Biochemist: The target is the endolytic peptidoglycan transglycosylase RlpA from Oxalobacteraceae, possibly just one domain of it: MTTVFFRYFSFAATAALLAACSSTPTTTSSGGKPSKYYLDDGPMKGITQEMVDALPEPVPKREPLNKFTQRPYTVLGKTFTPMTKLEPFKQRGKGSWYGTRYHGKKGSIGEPYDMLKLTAAHPTLPLPSYARVTNLENGKSVVVRLNDRGPFLHDRIIDLSYAAAMRLGYANRGSAELEVELLLP

The starting design is a 65-residue minibinder: SEIEVDTSNATAEQLREVLEEYKSQGIKIDPIQGNLYREIAQNLTDEEMEEMEELLEEVLADENQ

Folding the sequences together gives this model.
Amino acid sequence: MTTVFFRYFSFAATAALLAACSSTPTTTSSGGKPSKYYLDDGPMKGITQEMVDALPEPVPKREPLNKFTQRPYTVLGKTFTPMTKLEPFKQRGKGSWYGTRYHGKKGSIGEPYDMLKLTAAHPTLPLPSYARVTNLENGKSVVVRLNDRGPFLHDRIIDLSYAAAMRLGYANRGSAELEVELLLP
Amino acid sequence: SEIEVDTSNATAEQLREVLEEYKSQGIKIDPIQGNLYREIAQNLTDEEMEEMEELLEEVLADENQ
Repeated sequence: MTTVFFRYFSFAATAALLAACSSTPTTTSSGGKPSKYYLDDGPMKGITQEMVDALPEPVPKREPLNKFTQRPYTVLGKTFTPMTKLEPFKQRGKGSWYGTRYHGKKGSIGEPYDMLKLTAAHPTLPLPSYARVTNLENGKSVVVRLNDRGPFLHDRIIDLSYAAAMRLGYANRGSAELEVELLLP
Repeated sequence: SEIEVDTSNATAEQLREVLEEYKSQGIKIDPIQGNLYREIAQNLTDEEMEEMEELLEEVLADENQ
């Protein structure tokens, strides 16, 4: 079942989405144009596992927390209550990674996504902060800087950058079972 | 009330209609909500996604707000 019900309404978004139910589905196909920048073989030619494995891990530190991302928020009828300070936190679940088409787009705290930096999005951990992420299927770990909110779909707990997912050995598969541990520097 | 949206099958026209409605009302959406629309748009072609991004940038609030 791929249908998600919006139970939340804002005055604008709710009405607009309902109007789409009456659309005629006859769409002229523009001919399958899969993005050449989609990751099925790597976002940039010449990026190897060895190059990614050599990237320096971010050094955990206490940075001023972003006030806008500390507020409770609601997405798809689900309310998230972000942590407002660094506290012990550990979580297990399915993680994925950001698509290459988002490289350069600003995230929730105003930082552009760089697919070749070791970063991640998390729905409730403090931003910016640092986490150790372990791929439970192969035991590999990496430190990432948390600098964005999400993911919100498909029961995933975290989205890593491309480089971080390559570092953990799951980029080609798309997802893996991960453990996320907030670091308390 | 419930509103049915198929997030795995959203069309470019549906996303445009939502974002144009925000624009027409002068309503800014916060960056977190912007991330939701980007996540939904993963099914779009690169051209469709770029068009959505241009419109999204017009309705996004400043991350300092």

Where does it sit?

Structural biologist: Its strand pairs with the target's N-terminal strand, while its second helix lies against a mixed aromatic and polar surface that includes target Y73, D148 and F152. All structures and effects here come from a computer model of the interface, not from measurement.

Biochemist: I'm tempted to drop Y37F from the panel. Would I miss a better binder?

Structural biologist: Yes, it is predicted to bind better and becomes the baseline. Binder Y37, in the second helix, has no stable contact, whereas phenylalanine rests against target F6. Removing the hydroxyl probably suits this nonpolar neighbor. The binder also shifts, bringing its V18 against the same ring.

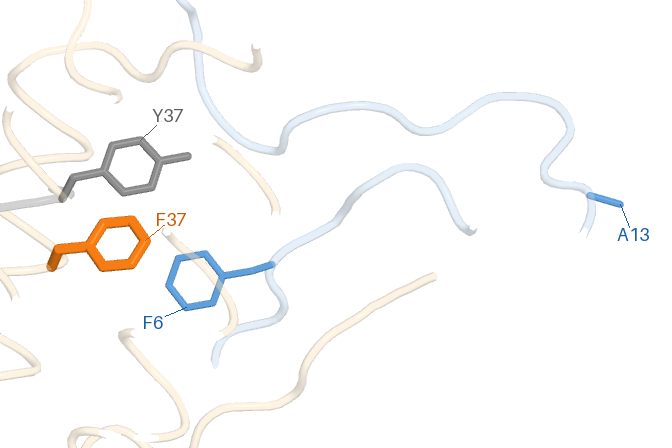
Y37F near target F6 and A13, with the old side chain gray, the new one orange and target residues blue. Each close-up shows one of several predicted models, with close polar atoms joined by dashes; only those that persist from model to model count as bonds in the text.

Biochemist: Sort I3E/V5Y into a bin: stronger, weaker or no change.

Structural biologist: Weaker, by prediction. Binder I3 and V5 form backbone hydrogen bonds with target F6 and V4, and touch its Y8 and F6. Neither replacement holds a contact, and the binder sits differently. Charge and bulk may both disturb the strand pairing.

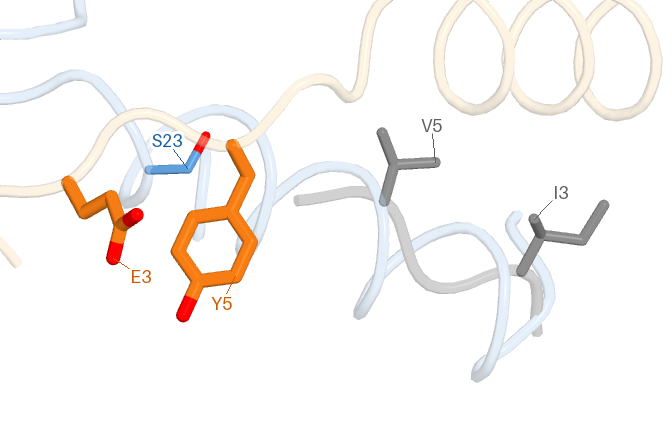
I3E/V5Y near target S23, with the old binder overlaid on the new pose.

Biochemist: Is V5E a gain-of-affinity mutation?

Structural biologist: No, computed affinity falls. Glutamate loses valine's backbone bond to target V4 and its packing against F6, and binder E2 and I3 lose strand contacts too. The pairing seems to depend on a strand-favoring, nonpolar side chain here.

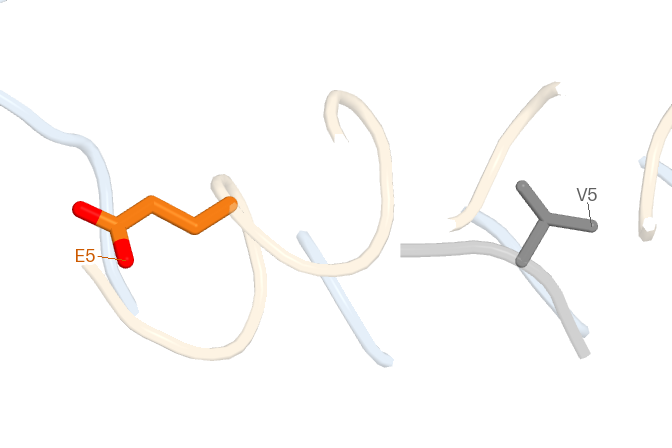
V5E, with the old binder overlaid on the new pose.

Biochemist: Does S1N/N35D strengthen binding?

Structural biologist: No, predicted binding gets far weaker. Binder position 1 keeps its contacts with target Y8, although binder Q25 and I27 lose theirs. In the second helix, N35 hydrogen-bonds to target D148 and the R149 backbone; aspartate instead puts a negative charge beside D148. Repulsion is the likely cause, though this candidate doesn't isolate it.

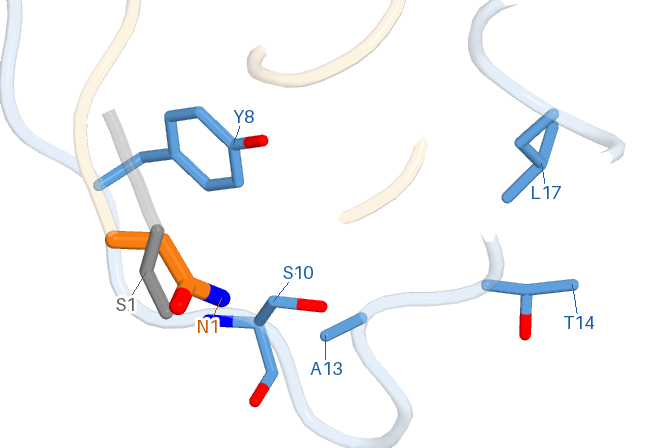
S1N near target Y8 and S10.

Biochemist: Does E47Q make a better or a worse binder?

Structural biologist: Neither; it is modelled as comparable, so the baseline stands. This third-helix position makes no lasting target contact with or without its charge.

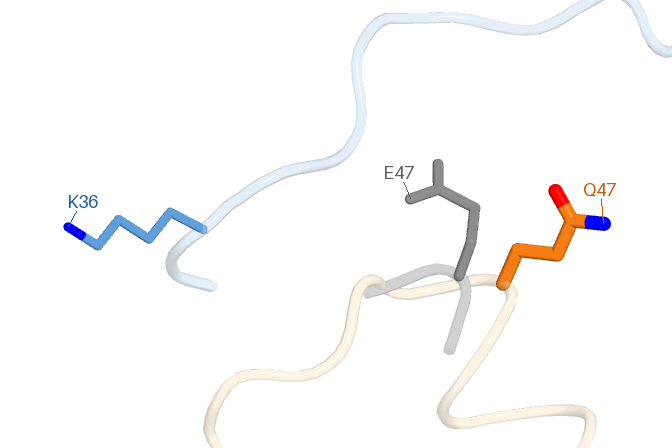
E47Q with target K36.

Biochemist: Is binding lost with N35Q?

Structural biologist: Yes, predicted binding declines sharply. Glutamine still hydrogen-bonds to target D148, but the bond to the R149 backbone disappears and the binder moves. One extra methylene apparently stops the amide from satisfying both partners.

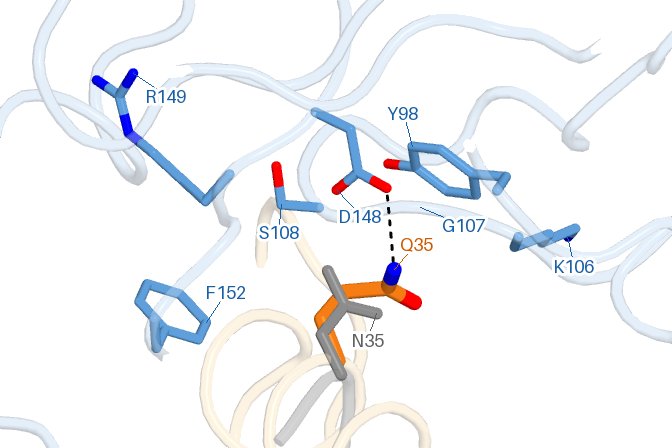
N35Q among target S108, D148 and R149.

Biochemist: Would dropping S8D mean missing a better binder?

Structural biologist: Yes, keep it; it is expected to bind better and joins the baseline. Binder S8, in the loop after the strand, has no regular partner, while aspartate hydrogen-bonds to target H154. The carboxylate is a good acceptor and plausibly anchors the loop.

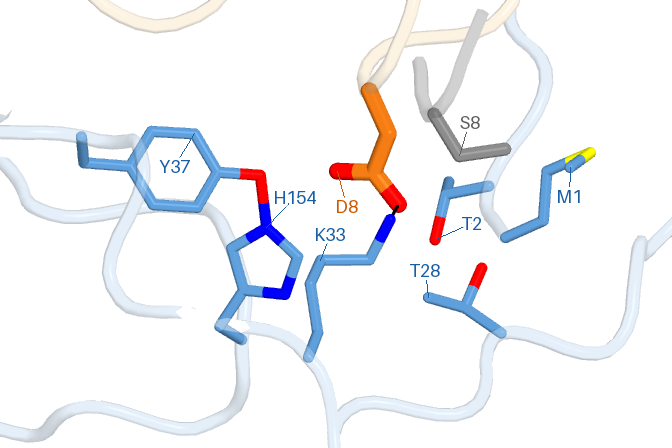
S8D near target M1, T2 and H154.

Biochemist: Which bin for E50D: stronger, weaker or no change?

Structural biologist: No change in predicted binding, and it isn't kept. The binder shifts, but neither acid steadily engages the target from this third-helix position.

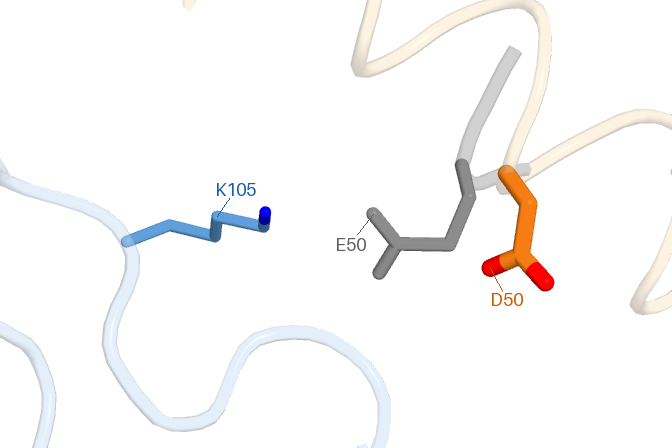
E50D with target K105.

Biochemist: Does S1Q gain affinity?

Structural biologist: No, computed affinity is about the same, so serine stays. Both residues touch target Y8 and bond to it through the backbone, which may explain the tolerance at this end of the strand.

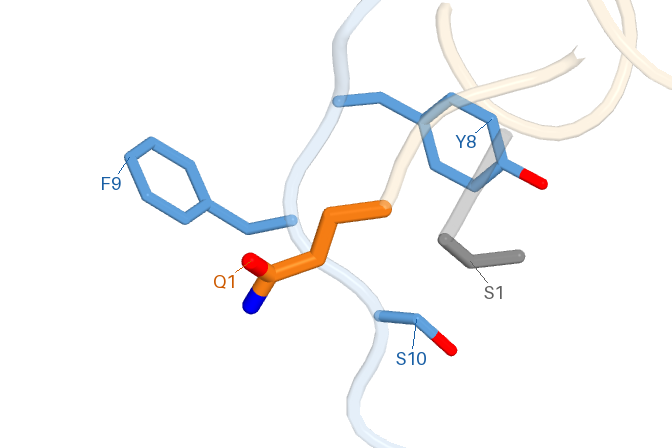
S1Q beside target Y8, F9 and S10.

Biochemist: Does E39D strengthen binding?

Structural biologist: No, modelled binding is much weaker. Binder E39, in the second helix, lies against target P151, F152 and L153, bonds to the backbone of the latter two, and forms a salt bridge with R156. Aspartate retains the polar links but loses packing against P151 and F152. Glutamate's length therefore seems to matter beyond its charge.

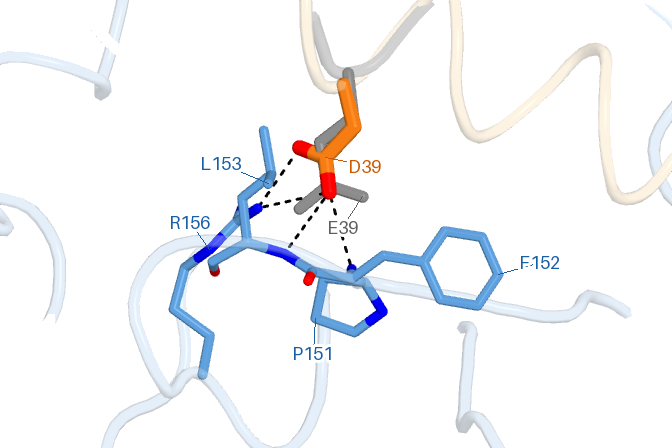
E39D with target P151, F152, L153 and R156.

Biochemist: How would you assess Q25L, better or worse?

Structural biologist: Neither; the prediction is comparable, and glutamine stays. From the first helix it touches target Y8 and F9, while leucine reaches only Y8. The F9 contact appears dispensable.

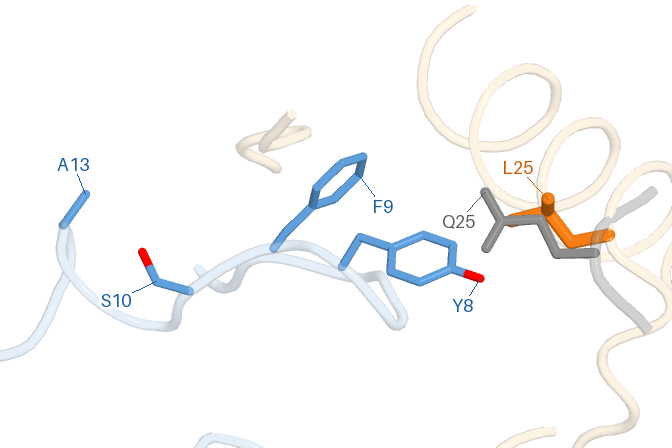
Q25L beside target Y8 and F9.

Biochemist: Is binding lost with I40W/N64I?

Structural biologist: Yes, predicted binding drops steeply. Binder I40, in the second helix, only grazes target V4, F6 and L153; tryptophan presses against F5 and L76. In the binder's tail, position 64 trades a glancing contact with target N66 for packing against F68. Meanwhile the binder shifts, and its S1 and E2 lose strand contacts. The large ring may displace the paired strands, but either mutation could be responsible.

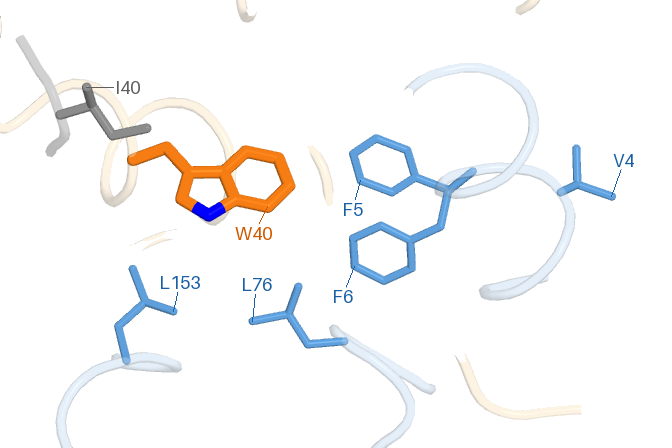
I40W among target V4, F5, F6, L76 and L153.

Biochemist: Would I miss a better binder by dropping I32L?

Structural biologist: No, drop it; expected binding is far weaker. Binder I32, early in the second helix, nestles among target F68, Y73, R149 and F152. Leucine loses both phenylalanines, and binder D30 and P31 also leave target F68. The two side chains are the same size, so branching probably determines the fit.

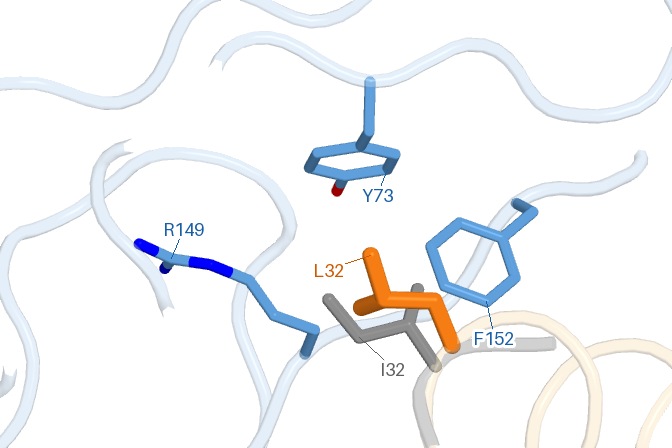
I32L with target Y73, R149 and F152, the old binder overlaid on the new pose.

Biochemist: Sort M49F/E63V: stronger, weaker or no change.

Structural biologist: Stronger in the prediction, and both mutations enter the baseline. In the third helix, F49 keeps methionine's partners, target R101 and Y102, perhaps offering them a broader, flatter surface. In the tail, E63 only brushes target G110, whereas valine meets F68. The binder shifts, and its N35 and N64 gain hydrogen bonds to target S108. Neither mutation can be credited alone.

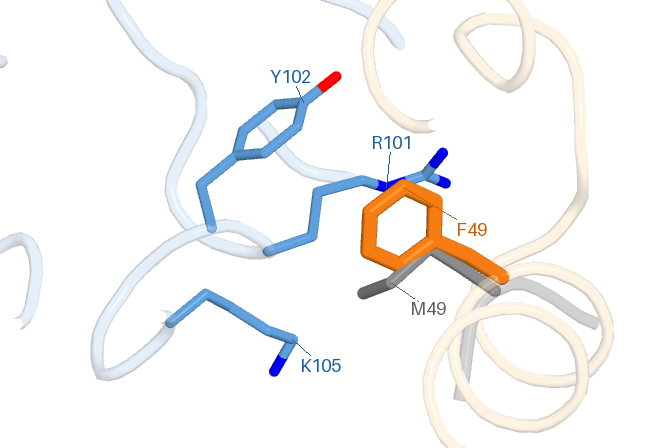
M49F beside target R101, Y102 and K105.

Biochemist: Is I32A/V63A a gain-of-affinity candidate?

Structural biologist: No, it reduces computed affinity. Binder A32 still touches target Y73, R149 and F152, and A63 moves onto target I109, but both positions lose F68. Alanines are probably too short to cover that ring.

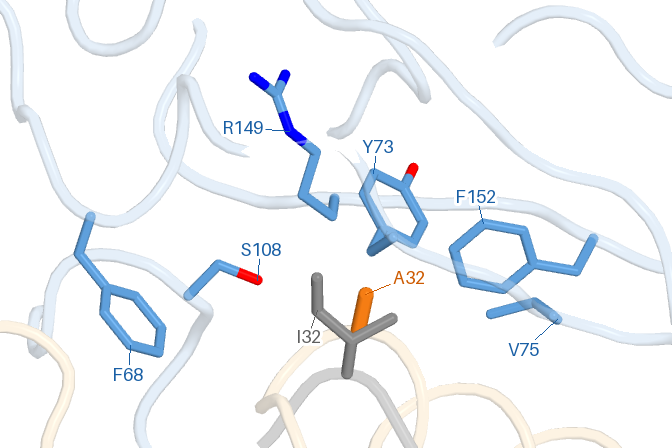
I32A among target F68, Y73, R149 and F152.

Biochemist: Does L44Y/F49Q strengthen binding?

Structural biologist: No, predicted binding weakens. The backbone of binder loop residue L44 hydrogen-bonds to target R101, a link tyrosine loses. Binder Q49 still touches R101 but swaps packing against target Y102 for a hydrogen bond. The binder shifts and loses some distant strand pairing; the contacts don't reveal which mutation causes that.

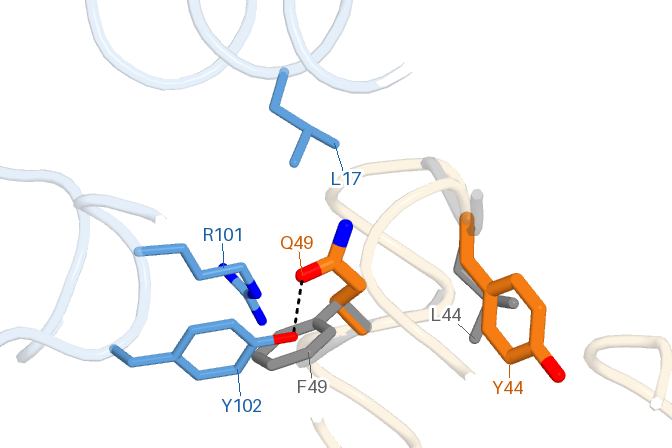
L44Y/F49Q with target R101 and Y102, the old binder overlaid on the new pose.

Biochemist: Does D30L make a better or a worse binder?

Structural biologist: A far worse one, as modelled. Binder D30, just before the second helix, touches target F68. Leucine doesn't, despite being hydrophobic, and binder P31 and I32 also lose that ring. Aspartate often caps the start of a helix, so it may hold these neighbors in place.

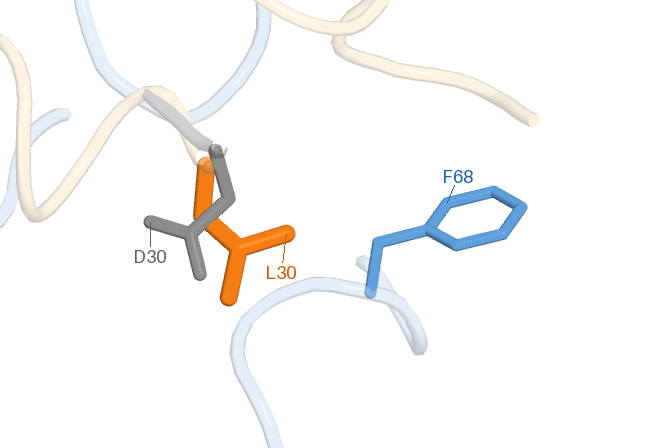
D30L with target F68.

Biochemist: Which candidate is best overall?

Structural biologist: The one carrying S8D/Y37F/M49F/E63V. It is predicted to bind far better than the start, with a confidently modelled interface: SEIEVDTDNATAEQLREVLEEYKSQGIKIDPIQGNLFREIAQNLTDEEFEEMEELLEEVLADVNQ

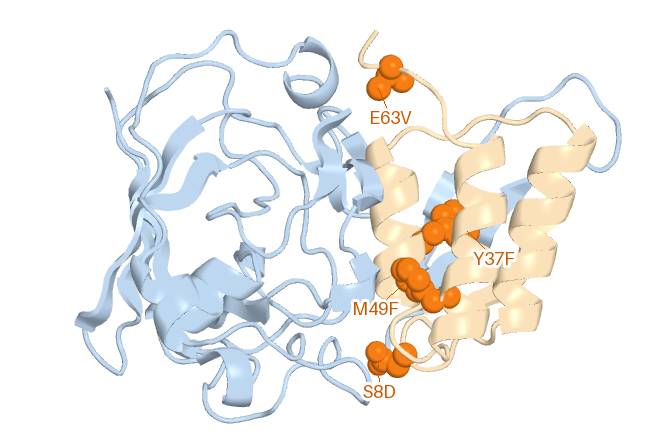
The final complex, with the target pale blue, the binder pale orange and side chains that differ from the start as orange spheres.

Biochemist: What does this target want from a binder?

Structural biologist: The predictions favor a closely fitted second helix, with isoleucine at 32 among the target's aromatic rings, asparagine at 35 bridging target D148 and R149, and glutamate at 39 reaching along target P151 to L153. Just before that helix, they favor aspartate at 30.

They also favor a paired strand bearing nonpolar I3 and V5, phenylalanine at 37 against target F6, and aspartate at 8 for target H154. Binder F49 and V63 are favored together, against target R101, Y102 and F68. Binder positions 1, 25, 47 and 50 tolerate the single mutations tried.

The predictions argue against glutamate at 5, leucine at 30 and, less certainly, an acid facing target D148 or a bulky ring at 40. At 32, 35 and 39, they disfavor even conservative changes in branching or length.